Side-chain changes in a minibinder against an N-acetylmuramoyl-L-alanine amidase

The target was an N-acetylmuramoyl-L-alanine amidase from Bdelloidea.

Target sequence: MLTGLAGILRGAGLNVVEVAGWKTRGHGVMASVKGIVVHHTAGPKTGDYPSLAVVRDGTSSLAGPLAQLGLGRSGTWFVIAAGRCYHAGSTINDSIYGNSNAIGIEAEGVGLPATESGHAHWPEAQYQSYVKGVKALQKAYRVPTARVLGHKEAAVPKGRKIDPNFSMAEFRAKLG

Starting binder sequence: DDEEDEDLRIFRRALRNDIAYRREVYGSDPAGRRLYRNFRRAADRALDSSRSMSAEDFFREIRPFLIA

In silico complex, binder last:
């Protein structure tokens, strides 16, 4: 159980909301933290984090929690689950990017257009908060930048997932 | 229009790949077959109607399959 998540993000100076019950929420404990997989919610166009209930509780076809962390359009982080979350599915390397080994982050975004060369459709405050939060998690869990993937990069078969729609090359470059 | 057409192609391909993926990973027991059938029915309905939708409307239709 990753009970240090809220403290890590607050220690980086980020705004954090602890979702009630997060310390015991999960599909069991994480086996390790080897990678970070970044996502967009495909959620509504407006609101800070309107997808919270879906990420916390899941859908009719996939039981929640669906990610440890959420990120609102204001740049506020939502700490949703300390345990294993159903975010990755099958990946290019499940021992690094699978549900038991990777932190999943669901940032609120419509996901249109399907592919961007930058991050034009992401509020700058949110995008910078995404970068800062991932850097803090990388430091805390010793995750190299090469193991910070978009779901579109981690998922198999290639093309199965399309998120996040922003450029992962730019995102990783910002991580340093 | 060209950007919208590209978005539609990407979304359709992703959904078709996810259909193939779920067919492989759901178990062959009654529960696994039910999960696949429920998913497949909804996915087929979305794909079938996609030729009469904008990319934004199609994306909204498939949004439940896109999260996580």
């Amino acid at each position: 159980m990753l009970t240090g998540l809220a403290g890590i993000l607050r220690g980086a100076g980020l705004n954090v909301v602890e979702v009630a019950g997060w310390k015991t929420r999960g599909h069991g404990v994480m086996a390790s933290v080897k990678g970070i997989v970044v996502h967009h919610t495909a959620g509504p166009k407006t609101g800070d984090y309107p997808s919270l209930a879906v990420v916390r509780d899941g859908t009719s076809s996939l039981a929640g929690p669906l990610a440890q962390l959420g990120l609102g359009r204001s740049g506020t982080w939502f700490v949703i689950a300390a345990g294993r979350c159903y975010h990755a599915g099958s990946t290019i390397n499940d021992s690094i990017y699978g549900n038991s080994n990777a932190i999943g982050i669901e940032a609120e975004g419509v996901g249109l257009p399907a592919t961007e060369s930058g991050h034009a459709h992401w509020p700058e405050a949110q995008y910078q908060s995404y970068v800062k939060g991932v850097k803090a998690l990388q430091k805390a869990y010793r995750v190299p930048t090469a193991r910070v993937l978009g779901h579109k990069e981690a998922a198999v078969p290639k093309g199965r997932k399309i998120d996040p729609n922003f450029s992962m090359a730019e995102f990783r470059a910002k991580l340093g | 229009d060209d950007e919208e057409d590209e978005d539609l192609r990407i979304f359709r391909r992703a959904l078709r790949n996810d259909i193939a993926y779920r067919r492989e990973v759901y178990g062959s027991d009654p529960a696994g077959r039910r999960l696949y059938r429920n998913f497949r029915r909804a996915a087929d309905r979305a794909l079938d109607s996609s030729r009469s939708m904008s990319a934004e409307d199609f994306f909204r239709e498939i949004r439940p399959f896109l999260i996580a």

All structures and binding outcomes described here were predicted by computation, and none was measured in an experiment.

The first variant carried D7V in helix 1 of the binder, and its predicted binding was weaker than that of the parent, meaning the best design so far. Asp7 had rested against target Pro113 and Ala114 and hydrogen-bonded to the Ala114 backbone. A valine side chain cannot make that bond, which may be why the variant had no reliable placement on the target.

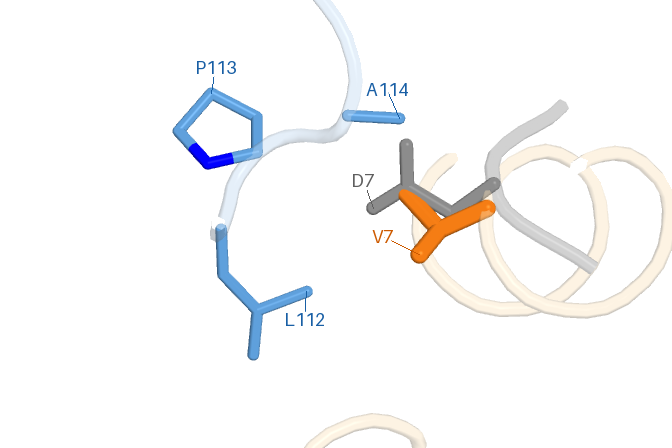
D7V near target Leu112, Pro113 and Ala114, with the old side chain in gray, the new one in orange and target residues in blue. The close-ups each come from a single predicted structure, whose polar contacts are dashed; only those that persist from model to model count as bonds in the text.

A14D, also in helix 1, was predicted to weaken binding. Ala14 had only grazed target Gly159, Arg160 and Ile162, and the aspartate variant could not be modelled confidently in complex. Despite the nearby arginine, the site may have had too little room for a larger side chain and the water a charge needs around it.

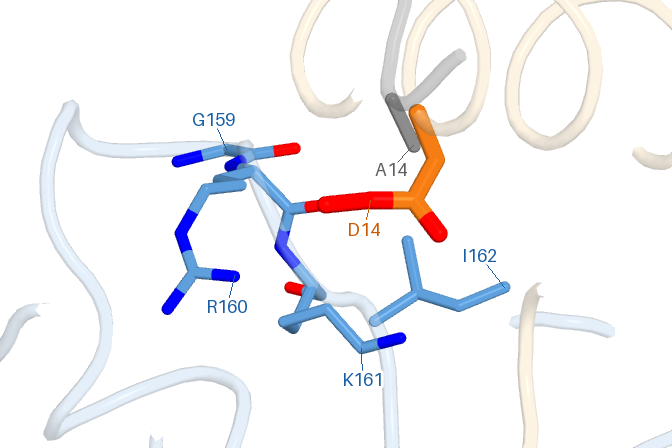
A14D beside target Gly159, Arg160, Lys161 and Ile162.

At the binder's C-terminus, A68W left predicted binding about the same and was not kept. Ala68 had touched target Leu66 while its backbone hydrogen-bonded to target Glu106 and Lys161. Tryptophan lay against target Leu62 instead and retained only the Lys161 bond. Elsewhere, binder Asp18 lost its packing and salt bridge with target Arg160, and binder Arg63 left target Gly43.

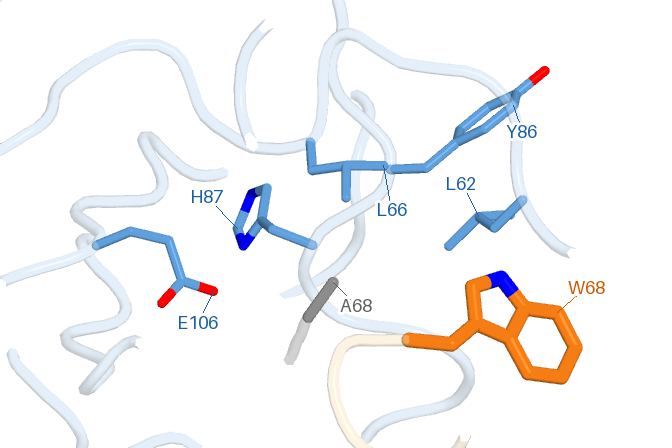
A68W among target Leu62, Leu66, Tyr86, His87 and Glu106.

Predicted binding was weaker with F11D in helix 1. The phenylalanine ring had sat on a hydrophobic patch formed by target Leu112, Ala114 and Ile162, whereas the variant gave no dependable bound structure. A short, charged aspartate probably could neither cover this patch nor repay the cost of shedding water there.

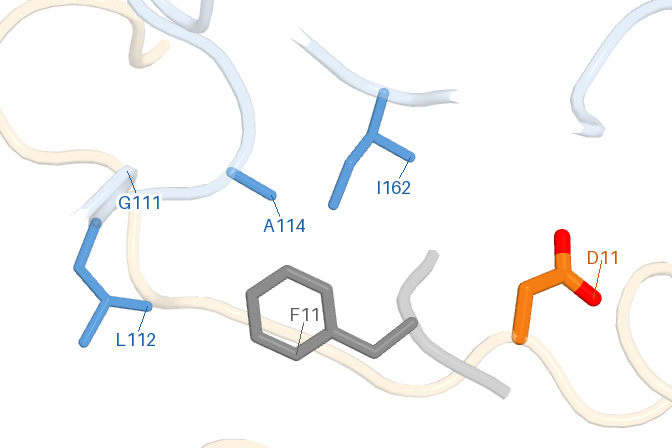
F11D, with the variant laid onto the parent's pose, near target Leu112, Ala114 and Ile162.

In helix 3, E56L made little difference to predicted binding. Glu56 had formed a salt bridge with target Lys45 and packed against both that lysine and target Leu112. Leucine kept only the Leu112 contact, and binder Asp18 stopped packing against target Arg160. The Lys45 salt bridge seemed to add little, as is common for ion pairs exposed to water.

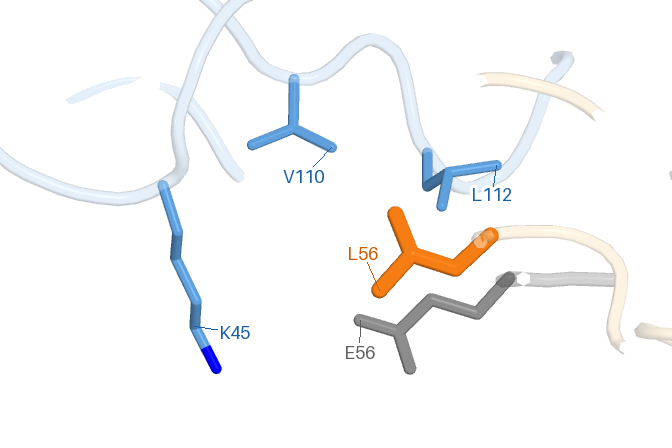
E56L with target Lys45, Val110 and Leu112.

The E56Q variant was predicted to bind about as well as the parent. Glutamine, similar to glutamate in shape but uncharged, stayed against target Lys45 and Leu112 without forming a salt bridge. The bridge from binder Asp18 to target Arg160 also disappeared, which suggested that neither ion pair was essential.

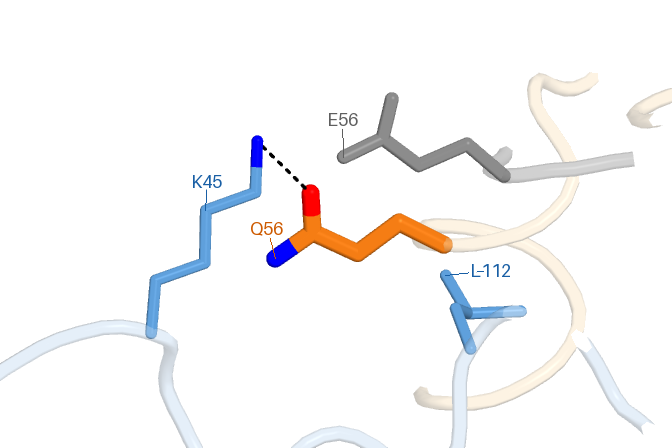
E56Q next to target Lys45 and Leu112.

A14Y, back in helix 1, weakened predicted binding. Where alanine had lightly brushed target Gly159, Arg160 and Ile162, tyrosine left the binding mode uncertain. An acid and an aromatic residue had now both fared worse than alanine here, so limited space was a plausible common cause. A residue that makes little contact may still need to be small.

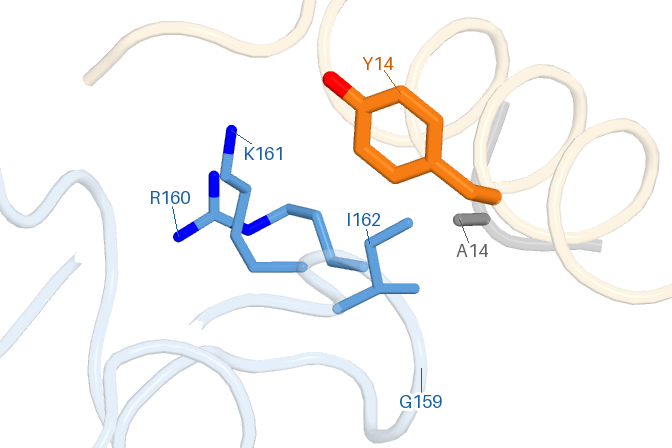
A14Y beside target Gly159, Arg160, Lys161 and Ile162.

Further along helix 1, Y21Q was predicted to weaken binding. Tyr21 had hydrogen-bonded to both the backbone and the side chain of target Ser90 while lying against that serine and target Arg160. No convincing complex emerged with glutamine, which can form hydrogen bonds but perhaps lacked the reach and flat surface of the ring.

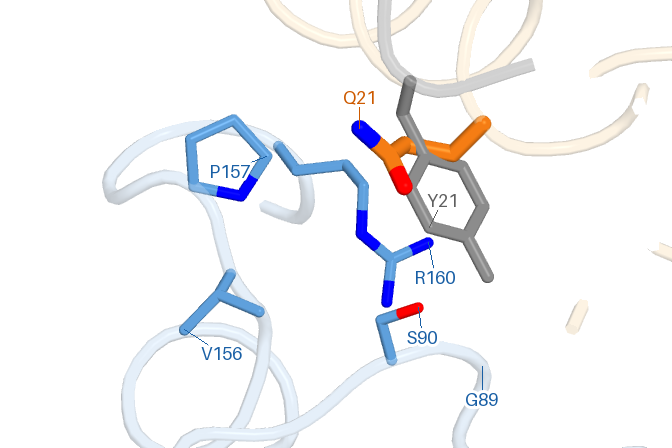
Y21Q near target Gly89, Ser90, Pro157 and Arg160.

With A68V at the end of the chain, predicted binding was essentially unchanged. Valine kept alanine's contact with target Leu66 and added target Leu62 and His87, while its backbone held target Lys161 but released Glu106. Binder Asn17 reached target Pro157, but binder Asp18 parted from target Arg160 and binder Tyr21 lost its bond to the target Ser90 side chain. The extra nonpolar contact brought no net benefit.

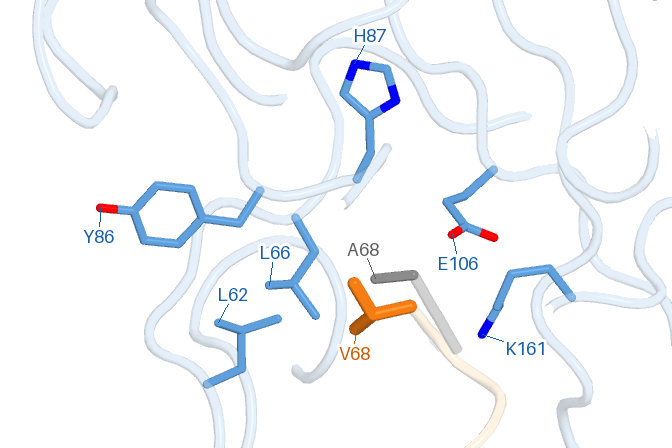
A68V among target Leu62, Leu66, His87, Glu106 and Lys161.

The helix 1 mutation Y21R gave weaker predicted binding. It removed the tyrosine that had engaged target Ser90 and Arg160, and the binder could no longer be placed with confidence. Repulsion from Arg160 may have contributed, but neutral glutamine had also fared worse, so loss of the rigid ring and its hydroxyl was the simpler inference.

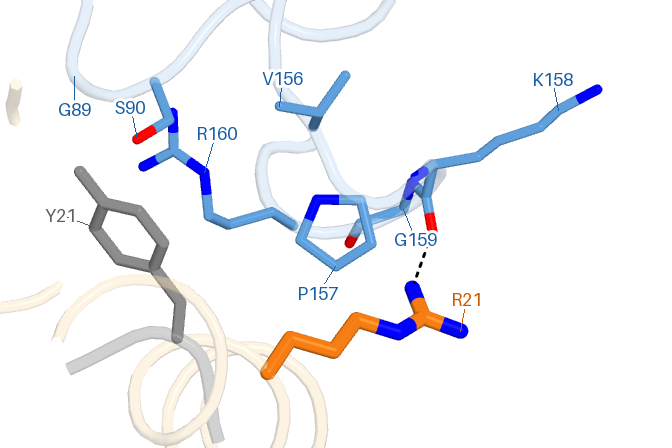
Y21R with target Ser90 and the loop from Val156 to Arg160.

E56A in helix 3 had no appreciable effect on predicted binding. Alanine gave up the glutamate's contacts with target Lys45 and Leu112 and made no lasting ones of its own. Trimming a side chain to a methyl group tests its contribution fairly directly, and this one appeared dispensable.

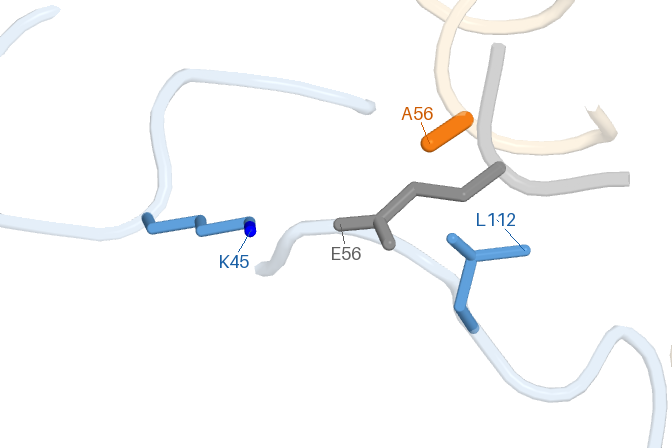
E56A next to target Lys45 and Leu112.

Predicted binding stayed level with the parent's for E56M. The flexible, nonpolar methionine lay across target Val110 and Leu112 without engaging target Lys45, while binder Asp18 lost its packing and ion pair with target Arg160. Exchanging charge for hydrophobic surface here apparently gained nothing overall.

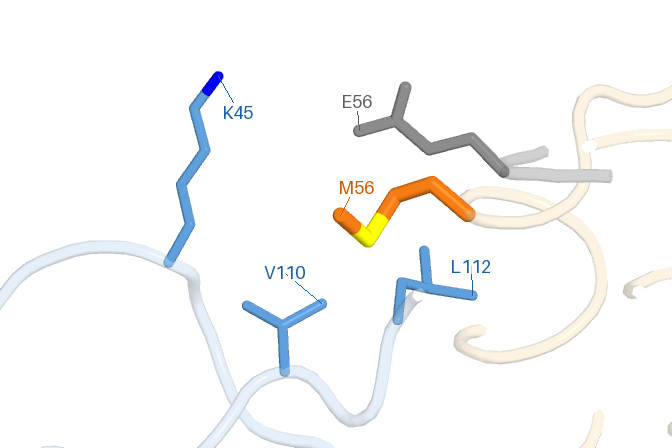
E56M with target Lys45, Val110 and Leu112.

E56F was predicted neither to strengthen nor to weaken binding noticeably. The ring touched target Lys45, Val110 and Leu112 but could not form the salt bridge, and binder Asp18 and Arg63 lost hold of target Arg160 and Gly43, respectively. Position 56 had thus accepted small, polar, aliphatic and aromatic residues alike. The starting design remained the parent.

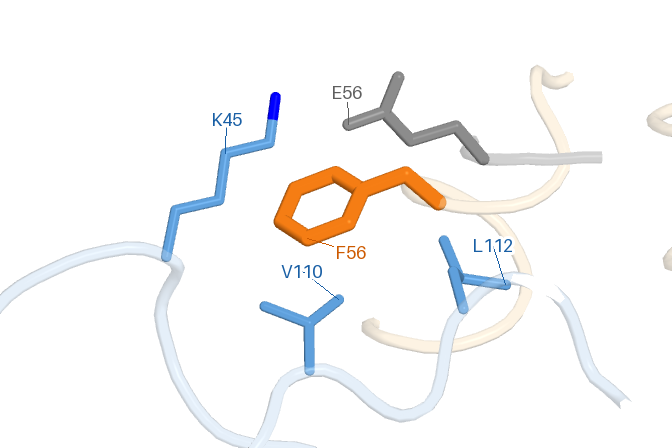
E56F alongside target Lys45, Val110 and Leu112.

F59R, a turn further along helix 3, made predicted binding much stronger, and this variant became the parent. Phe59 had rested on target Ala42, Val110 and Gly111. Arginine packed against target Val110 and Leu112 and hydrogen-bonded to the backbones of target Ala42 and Val110. Loops often expose carbonyl oxygens that a guanidinium group can satisfy and a phenyl ring cannot, which probably explained the gain. It came even though binder Asp18 lost its contacts with target Arg160 and binder Arg63 left target Gly43.

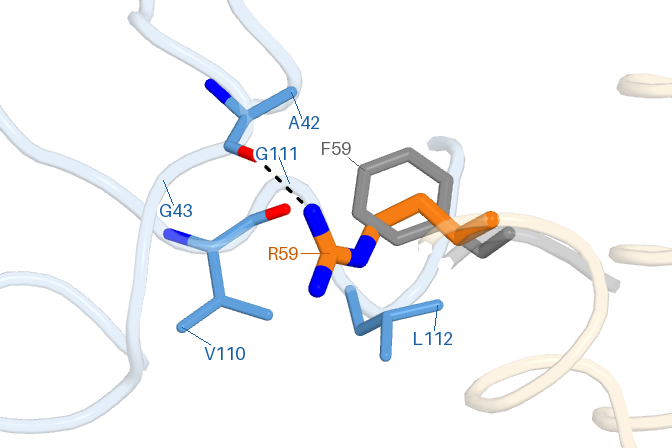
F59R with target Ala42, Gly43, Val110, Gly111 and Leu112.

Added to this parent, A55M in helix 3 was predicted to weaken binding greatly, and it was dropped. Alanine had scarcely reached target Leu112, whereas methionine packed against it and binder Glu56 no longer did. Binder Asn17 and Tyr21 lost contact with target Gly159 and Pro157, respectively, although binder Asp18 regained target Arg160 and the binder Ala68 backbone bonded to target Glu106. The added bulk may have shifted the binder, but these mixed changes did not explain so large a loss.

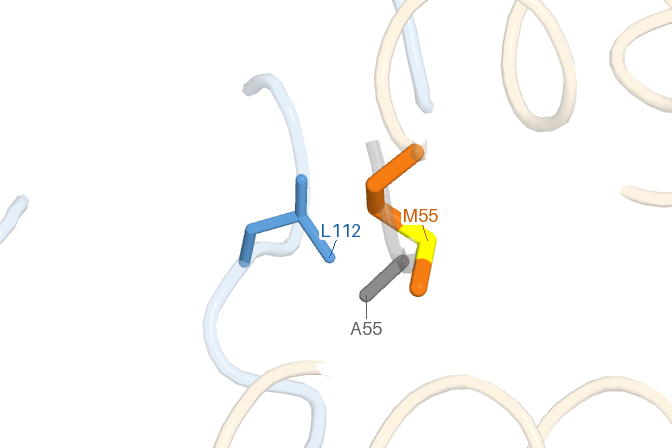
A55M beside target Leu112.

N17L in helix 1 strengthened predicted binding and was carried forward with F59R. Asn17 had lain against target Gly159 and Arg160, and leucine extended that contact to target Pro157. A nonpolar side chain plausibly suited the proline ring and the aliphatic stem of the arginine. Neighbors may have helped too: binder Arg13 gained a hydrogen bond to the target Lys158 backbone and binder Asp18 recovered its salt bridge with Arg160, although binder Tyr21 moved off Pro157.

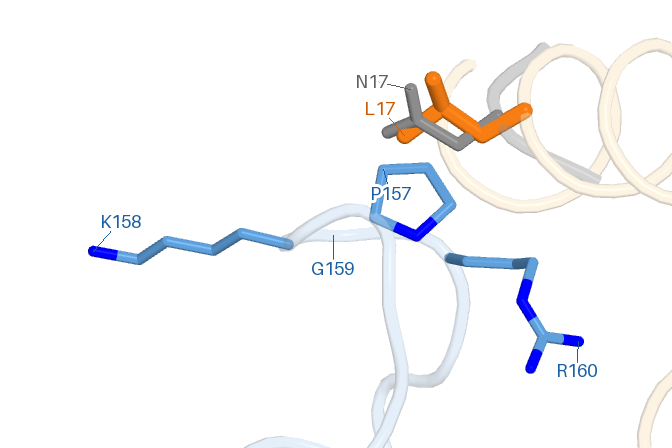
N17L with target Pro157, Lys158, Gly159 and Arg160.

In helix 2, F39D was predicted to strengthen binding, and it joined F59R and N17L in the parent. Phe39 had made no persistent contact with the target, but aspartate hydrogen-bonded to target Ser61. The backbone of binder Phe65 also gained a bond to target Lys161, while binder Ile67 lost contact with target Val54. A carboxylate is a good partner for a serine hydroxyl, and this pairing probably contributed to the improvement.

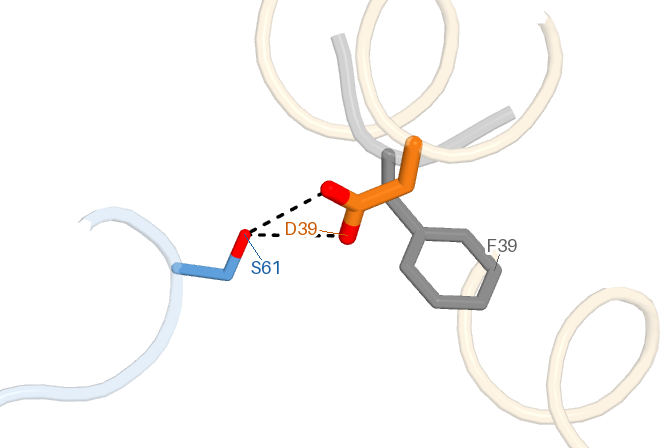
F39D near target Ser61.

D7N in helix 1 left predicted binding about where it was, so the parent was retained. Asparagine preserved the hydrogen bond to the target Ala114 backbone and the contact with target Pro113, though it no longer packed on Ala114 and binder Glu3 drew away from Pro113. Set beside D7V, this suggested that position 7 depended more on hydrogen bonding than on charge.

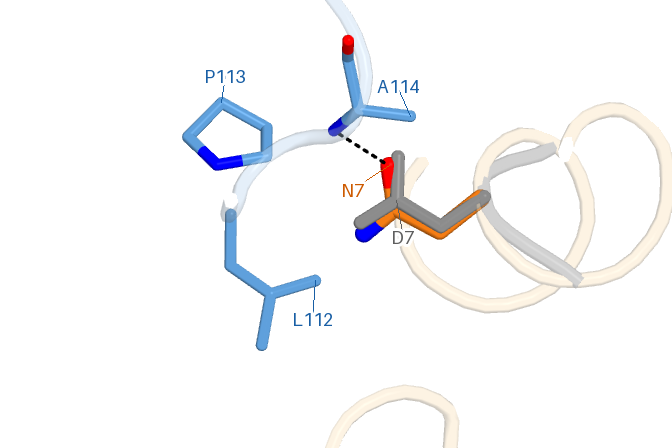
D7N near target Leu112, Pro113 and Ala114.

The best design in the series combined N17L, F39D and F59R. Its predicted binding was much stronger than that of the starting design, and its interface was modelled with confidence.

Final binder sequence: DDEEDEDLRIFRRALRLDIAYRREVYGSDPAGRRLYRNDRRAADRALDSSRSMSAEDFRREIRPFLIA

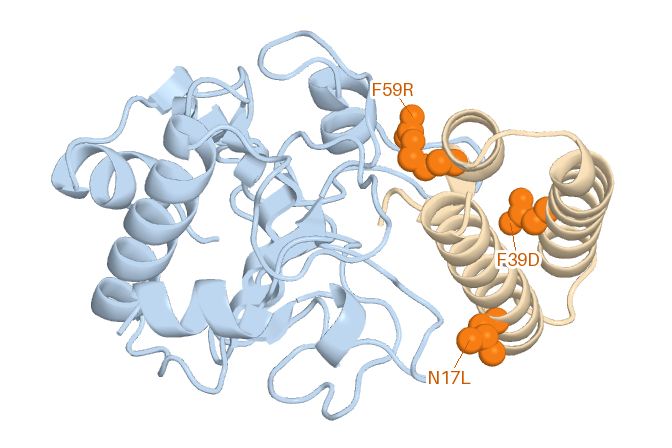
The whole final complex, with the target in pale blue, the binder in pale orange and the side chains that differ from the start as orange spheres.

Overall, the predictions favored a binder that combined hydrogen bonds to the target's loops with well-placed nonpolar contacts. The largest gain came from arginine at binder position 59, which in the final model bonded to the target Ala42 backbone and lay against target Val110 and Leu112. Leucine was favored at position 17, facing target Pro157, and aspartate at position 39, facing target Ser61. Along helix 1, the models also preferred a hydrogen-bonding aspartate or asparagine at position 7, phenylalanine on the hydrophobic patch at position 11, and tyrosine at position 21 for target Ser90. Binder Arg63, Leu66 and Ile67 contacted the target loop around Thr41 and Ala42, but they were never varied, so their preferences remained unknown.

The predictions disfavored enlarging the alanines at binder positions 14 and 55, removing the polar group at position 7, placing an acid at position 11, and exchanging the ring at position 21 for a flexible polar chain. Positions 56 and 68 tolerated every replacement tried, and extra hydrophobic surface at either did not strengthen predicted binding.